# Tuning a minibinder against a cupin domain

The target is a cupin domain-containing protein from Verrucomicrobiota: MKQENPTIEICPGITRRTVANGKTMYQMMATLAAGSRMPPHSHPQEQLVYILEGKMRLIVDGVPHELSTGDSFYLASNVPHGVETLLPTRVLDTFSPPRDDYLALDEKVRQEGTT

The starting design is a 75-residue minibinder: LPYYFGEETDEEWVEWMEEEADELSGREAKLFIKGLKRQLKAYRPPKKIRRRLRRLIRRLRRIVRRARRRARRRR

In silico complex, binder last:
Amino acid sequence: MKQENPTIEICPGITRRTVANGKTMYQMMATLAAGSRMPPHSHPQEQLVYILEGKMRLIVDGVPHELSTGDSFYLASNVPHGVETLLPTRVLDTFSPPRDDYLALDEKVRQEGTT
Amino acid sequence: LPYYFGEETDEEWVEWMEEEADELSGREAKLFIKGLKRQLKAYRPPKKIRRRLRRLIRRLRRIVRRARRRARRRR
């Protein structure tokens, strides 16, 4: 049976759910409502962004890149980036090394849900 | 809480949405209104941006109303 991972709100209108975790790689599904924004941030992991469905702008070091269904984008380690959506958007995000911070949050939410 | 979006990014975001608004379907416009209301509540943008977002919401509501009237006449 497939293990159920929690759906966790990252910021208003944007949720994530871990879908795969390996030794050196991690994947999550991000769901972004229309008109959502994720503030600029960075992380040590490299990231591949793949748009499953929708339209968004990925703002990389202040430079906008418009992405739509089927597009991908590579984010190098520690590059500042943010997201803005026009339409509801689903994204498959792949990270290497794994997002241990997100995995720890998943575990915390699971533990709180069993009490 | 501090507003984390850059000022140029906020203005470009609103301009992008204003430019695309007339191309939205009634359904898309309805979803977009919900998103913009969320932004107004969650991030407390500067007054200039808030005013533009409220104006955009009024414009999108007109698009929703036109789409509803057109749908009722056909059905």

The site takes in the target's Pro12 loop, the stretch from Ala34 to Pro40, and strands bearing Arg57, Glu66, Glu84 and Leu86. The binder meets it mainly with an N-terminal loop and two helices. Nothing here has been measured: every structure and outcome is a computational prediction. Each step modifies the best design so far, the current lead, and is compared with it.

## Around target Arg37 and Pro12

D10A/R38Q is predicted to be damaging. Asp10, in the binder's first helix, forms a salt bridge with target Arg37, while Arg38, in its second, rests on target Pro12 and Gly13. Alanine cannot keep that bridge, but the variant has no reliable pose to show which change matters.

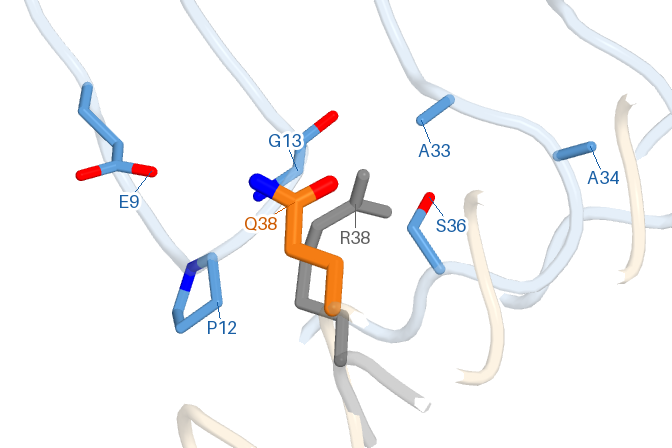
R38Q near target Pro12 and Gly13, with the old side chain gray, the new one orange and target residues blue. Only one of the repeated predictions is pictured each time, with dashes for its possible hydrogen bonds; a bond that most other predictions lack is treated as absent in the text.

R38P alone is predicted to be tolerated, and the starting design stays the current lead. Proline gives up arginine's contacts, while binder Gln39 gains a hydrogen bond to the backbone of target Pro12. Binder Arg38 seems dispensable, which points to the loss of Asp10 as the likelier problem in the previous step.

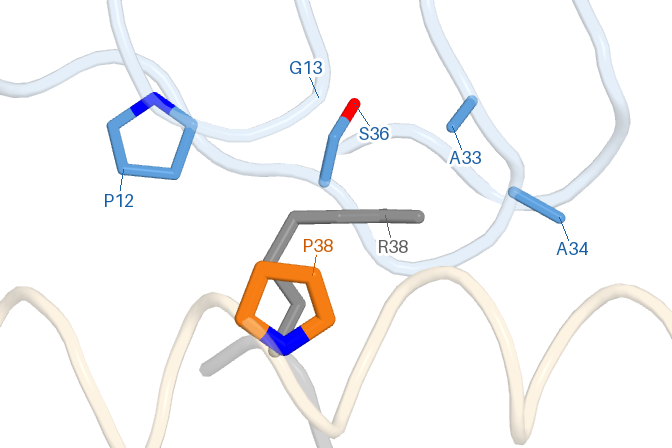
R38P beside target Pro12, Gly13 and Ser36.

With F5D/Q39E, computed binding goes down. The binder's loop residue Phe5 lies along target Arg37 through Pro40, and its Gln39 hydrogen-bonds to the backbone of target Gly35. The variant cannot be placed confidently; acids plausibly make poor partners for proline rings and backbone carbonyls.

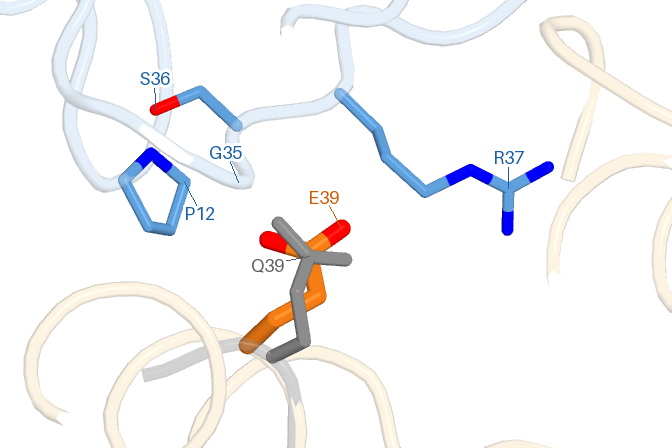
Q39E laid onto the earlier pose, near target Gly35, Ser36 and Arg37.

F5Y/T9E is favored by the calculation and becomes the current lead. Tyrosine keeps a ring against target Arg37, Pro39 and Pro40. Binder Glu9 makes a backbone hydrogen bond with target Arg37, which threonine only grazed, and binder Glu12 gains a salt bridge to target Arg57 while nearing the like-charged Glu84. Either change could be responsible.

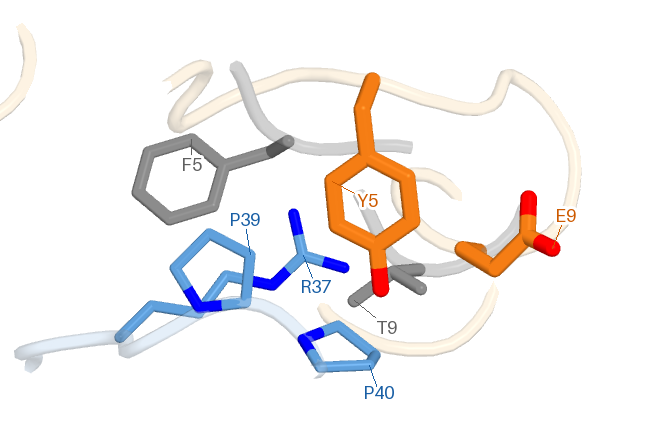
F5Y/T9E by target Arg37, Pro39 and Pro40, with the old binder laid onto the new pose.

## The strands at target Arg57 and Leu86

W16Y/Y43V is expected to reduce affinity. Trp16, in the binder's first helix, spans target Arg57 and Glu84 through Leu86, whereas tyrosine reaches only Arg57. Valine, in a binder loop, settles on target Pro12, but the binder loses its Glu12 salt bridge and Leu24's contact with target Leu86.

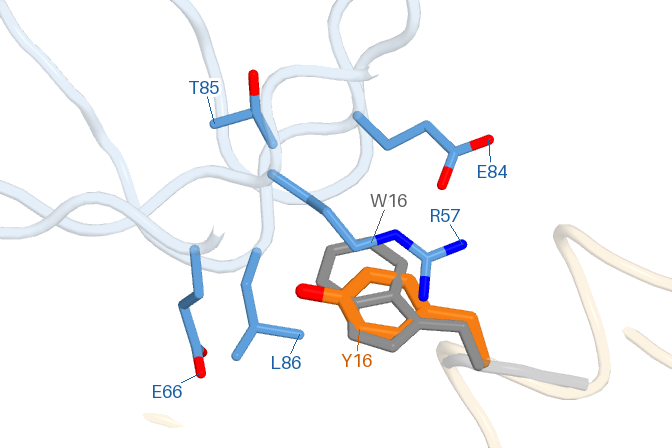
W16Y facing target Arg57, Glu84, Thr85 and Leu86.

W16E is computed to be unfavorable. Glutamate pairs with target Arg57, but sits near the negative Glu66 and surrenders tryptophan's packing. This single change suggests that broad coverage of these strands is worth more than a salt bridge.

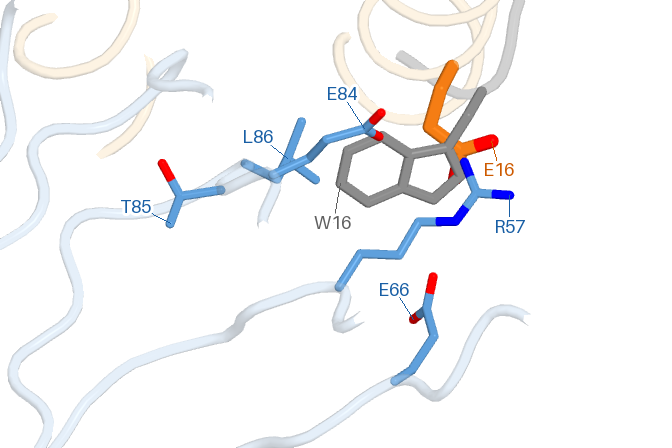
W16E among target Arg57, Glu66 and Leu86.

## Along target Gly35 to Pro40, and across to Arg57

Computed binding goes down sharply with G35N/Q39R, and no dependable pose emerges. In the current lead, second-helix Gly35 skims target Ala34 and Gly35, while binder Gln39 hydrogen-bonds to the latter's backbone. Larger side chains may crowd this close approach.

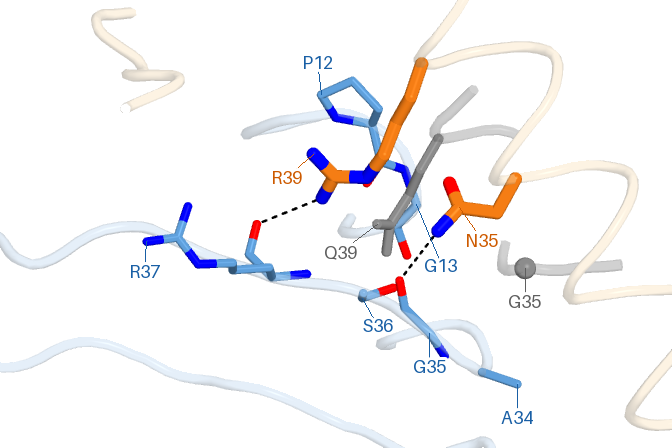
G35N/Q39R opposite target Ala34, Gly35, Ser36 and Arg37.

The calculation strongly disfavors D10L/E12L. These binder acids pair with target Arg37 and Arg57, respectively, and leucine can complement neither charge. Lost salt bridges are a reasonable explanation, though the variant's placement is uncertain.

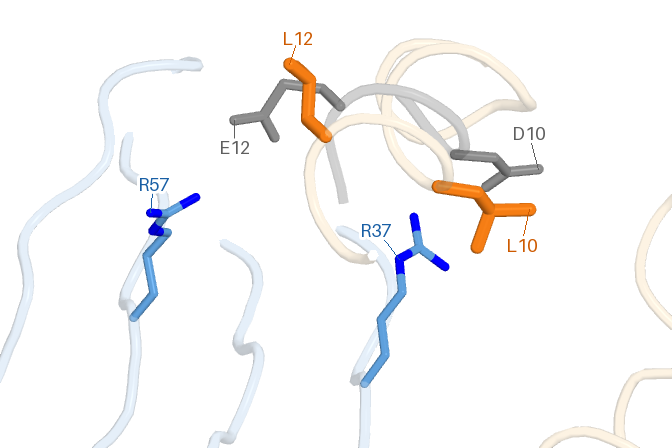
D10L/E12L with target Arg37 and Arg57.

Y5Q/E12Y is predicted to be very damaging. It removes both the ring lying on target Pro39 and Pro40 and the acid paired with target Arg57. Without a trustworthy pose, the new side chains' contacts are unknown.

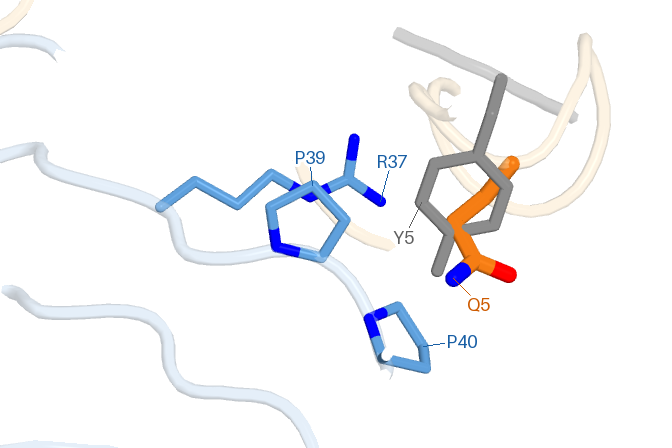
Y5Q laid onto the earlier pose, beside target Arg37, Pro39 and Pro40.

## The binder's N-terminal loop

L1R is predicted to be advantageous and joins F5Y/T9E in the current lead. Leucine only brushes target Ile10, whereas arginine lies against target Pro12, suggesting a gain from packing more than charge. Binder Tyr4 also picks up target Pro39. Binder Glu12 loses both its salt bridge and its proximity to target Glu84.

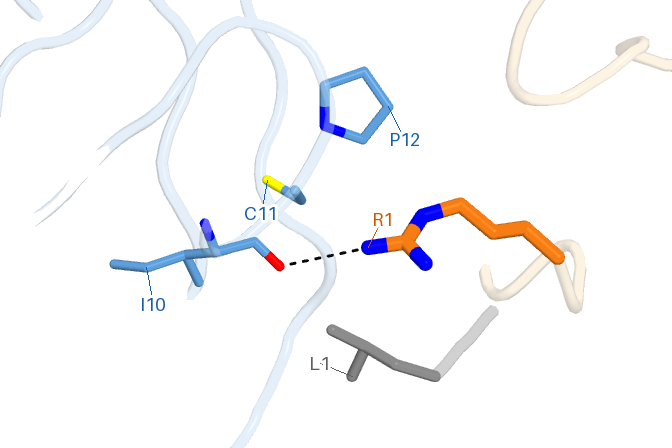
L1R near target Ile10, Cys11 and Pro12, with the old binder laid onto the new pose.

Y5E/L31A is disfavored by the calculation. Binder Tyr5 covers target Arg37, Pro39 and Pro40 and hydrogen-bonds to the Met38 backbone; glutamate holds no lasting contact, and neighboring Tyr4 lets go too. In the second helix, alanine loses leucine's contact with target Pro88. Either loss of packing could contribute.

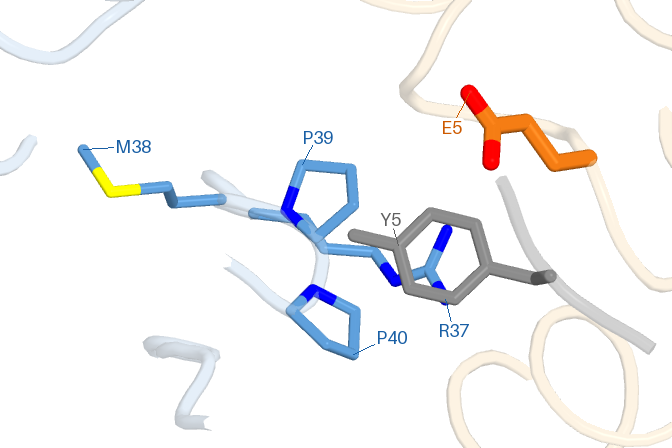
Y5E alongside target Arg37 through Pro40.

## The acidic side chains of the first helix

E9D/D10A is expected to reduce affinity greatly. Binder position 9 makes only glancing contact with target Arg37 before and after, but Ala10 abandons the salt bridge to it. That makes D10A the likelier cause, although it is not tested alone.

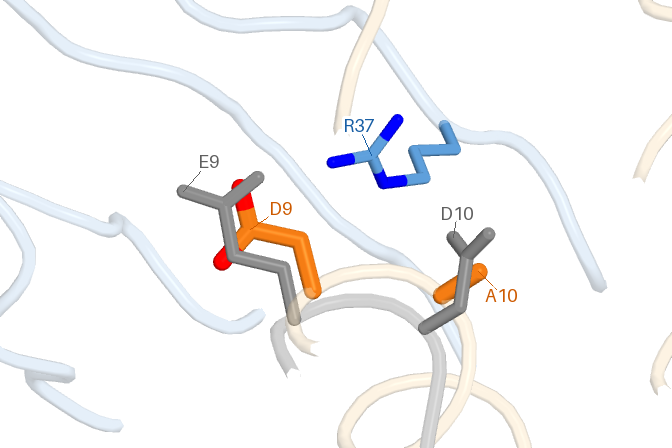
E9D/D10A next to target Arg37.

For E12Q/E20D, computed binding goes down. Binder position 12 stays peripheral. Binder Glu20 leans on target Leu86, while the shorter aspartate loses that contact and sits near target Glu66, where repulsion may add to the cost. Binder Trp16 also slips off target Thr85.

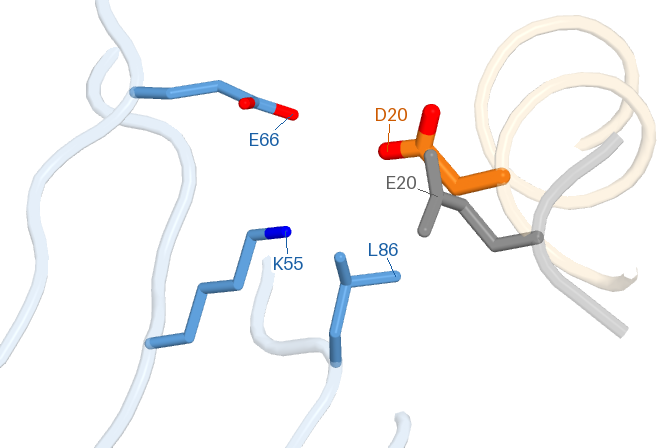
E20D among target Lys55, Glu66 and Leu86.

## Across both helices and the loop

G35F is computed to be highly unfavorable. The binder's glycine sits just off target Ala34 and Gly35, and the phenylalanine variant finds no convincing pose. Together with the earlier pair containing G35N, this suggests there is little room for a side chain.

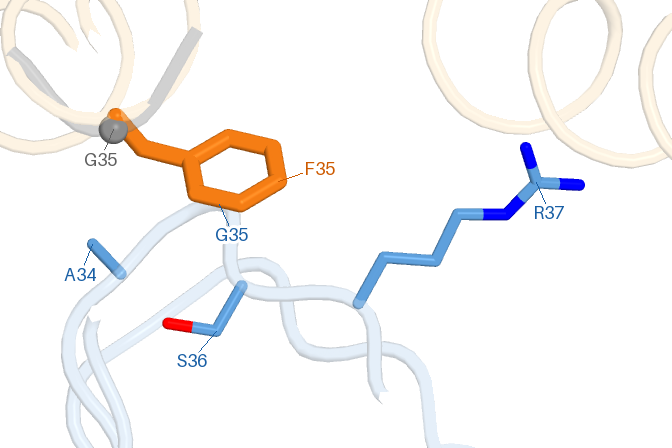
G35F laid onto the earlier pose, against target Ala34 through Arg37.

R1V/E12W is strongly disfavored by the calculation. Valine loses arginine's hold on target Pro12, while tryptophan finds new packing on target Ile59 and Pro64. An added hydrophobic contact evidently guarantees nothing, though the contacts alone do not explain so large a drop.

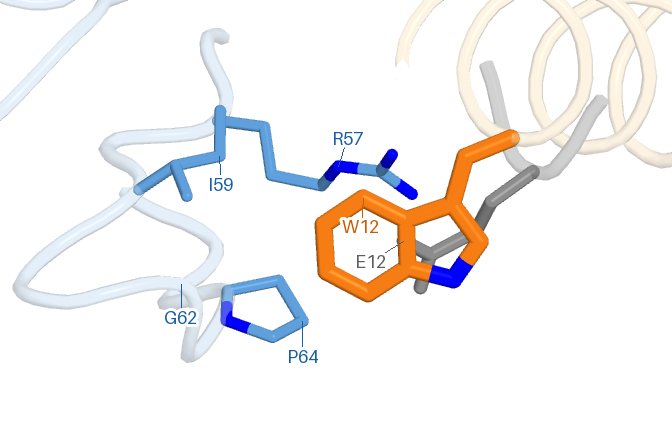
E12W near target Arg57, Ile59 and Pro64.

With Y5S/E9D, computed binding goes down steeply, leaving the pose unresolved. Serine is too small to replace tyrosine across target Arg37, Pro39 and Pro40, while binder Glu9 has little contact to lose. The missing ring is a natural suspect, but both pairs containing E9D fare very badly, so it may share the blame.

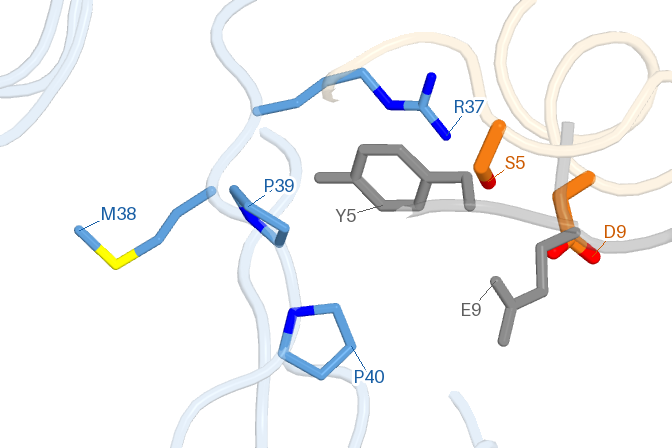
Y5S/E9D beside target Arg37 through Pro40.

W16Y/Q39N is predicted to be severely damaging. Tyrosine keeps target Arg57 and hydrogen-bonds to Glu66, but leaves Glu84 through Leu86. Asparagine bonds to the backbone of target Gly35, which glutamine only grazes in the current lead, and binder Tyr3 replaces Tyr4 on target Pro39. The new hydrogen bonds apparently cannot make up for tryptophan's packing.

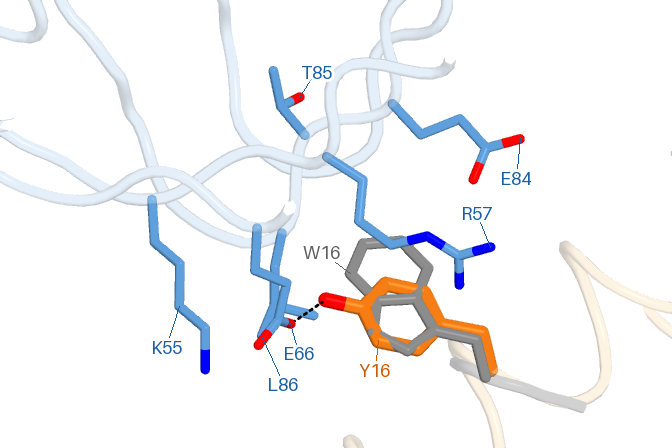
W16Y with target Arg57, Glu66 and Glu84 through Leu86.

Y5F/F32L is expected to enhance affinity greatly and becomes the current lead. Phenylalanine trades tyrosine's hydrogen bond and its contact with target Pro40 for packing on Met38, keeping Arg37 and Pro39. In the second helix, Phe32 touches target Gly35 and Leu86; its replacement rests on target Ala34, and binder Met17 now meets Leu86. The smaller leucine may let the helices settle more snugly, but neither change is isolated.

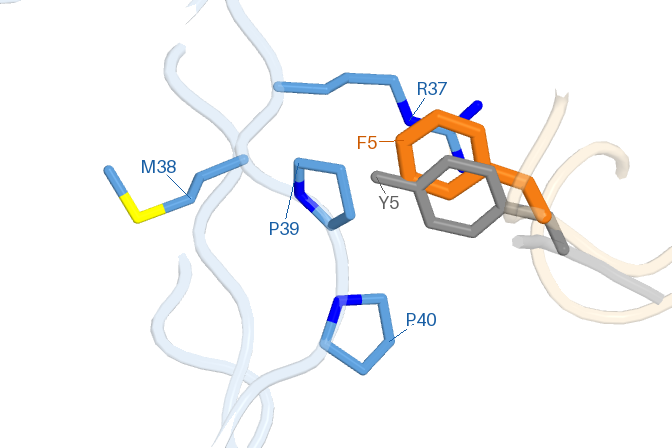
Y5F against target Arg37, Met38, Pro39 and Pro40.

## What this target wants

The best design overall carries L1R/T9E/F32L, with position 5 back at phenylalanine, and its computed binding is far above that of the start.

Its sequence is: RPYYFGEEEDEEWVEWMEEEADELSGREAKLLIKGLKRQLKAYRPPKKIRRRLRRLIRRLRRIVRRARRRARRRR

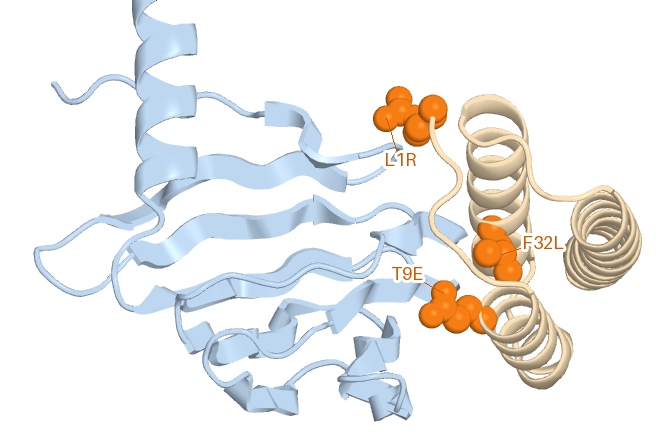
The final complex, with the target pale blue, the binder pale orange and side chains that differ from the start as orange spheres.

The predictions favor a binder anchored by an aromatic ring at position 5 along target Arg37 to Pro39, an aspartate at 10 paired with target Arg37, and a tryptophan at 16 spread over target Arg57 and Glu84 through Leu86. Trp16 has the support of a single change, while positions 5 and 10 are inferred from consistent results with paired changes.

Around these anchors, the calculation prefers arginine at binder position 1, against target Pro12, and glycine at 35, where the chains pass closely. Less directly, it supports glutamate at 20 to reach target Leu86, leucines at 31 and 32 for target Pro88 and Ala34, and glutamine at 39. Binder Arg38 appears replaceable.

The changes to avoid, by these predictions, are nonaromatic polar residues at binder position 5, loss of the charge at 10, smaller side chains at 16 and bulk at 35. In these models, a new hydrogen bond or salt bridge does not repay the loss of tryptophan's broad contact with the target's strands.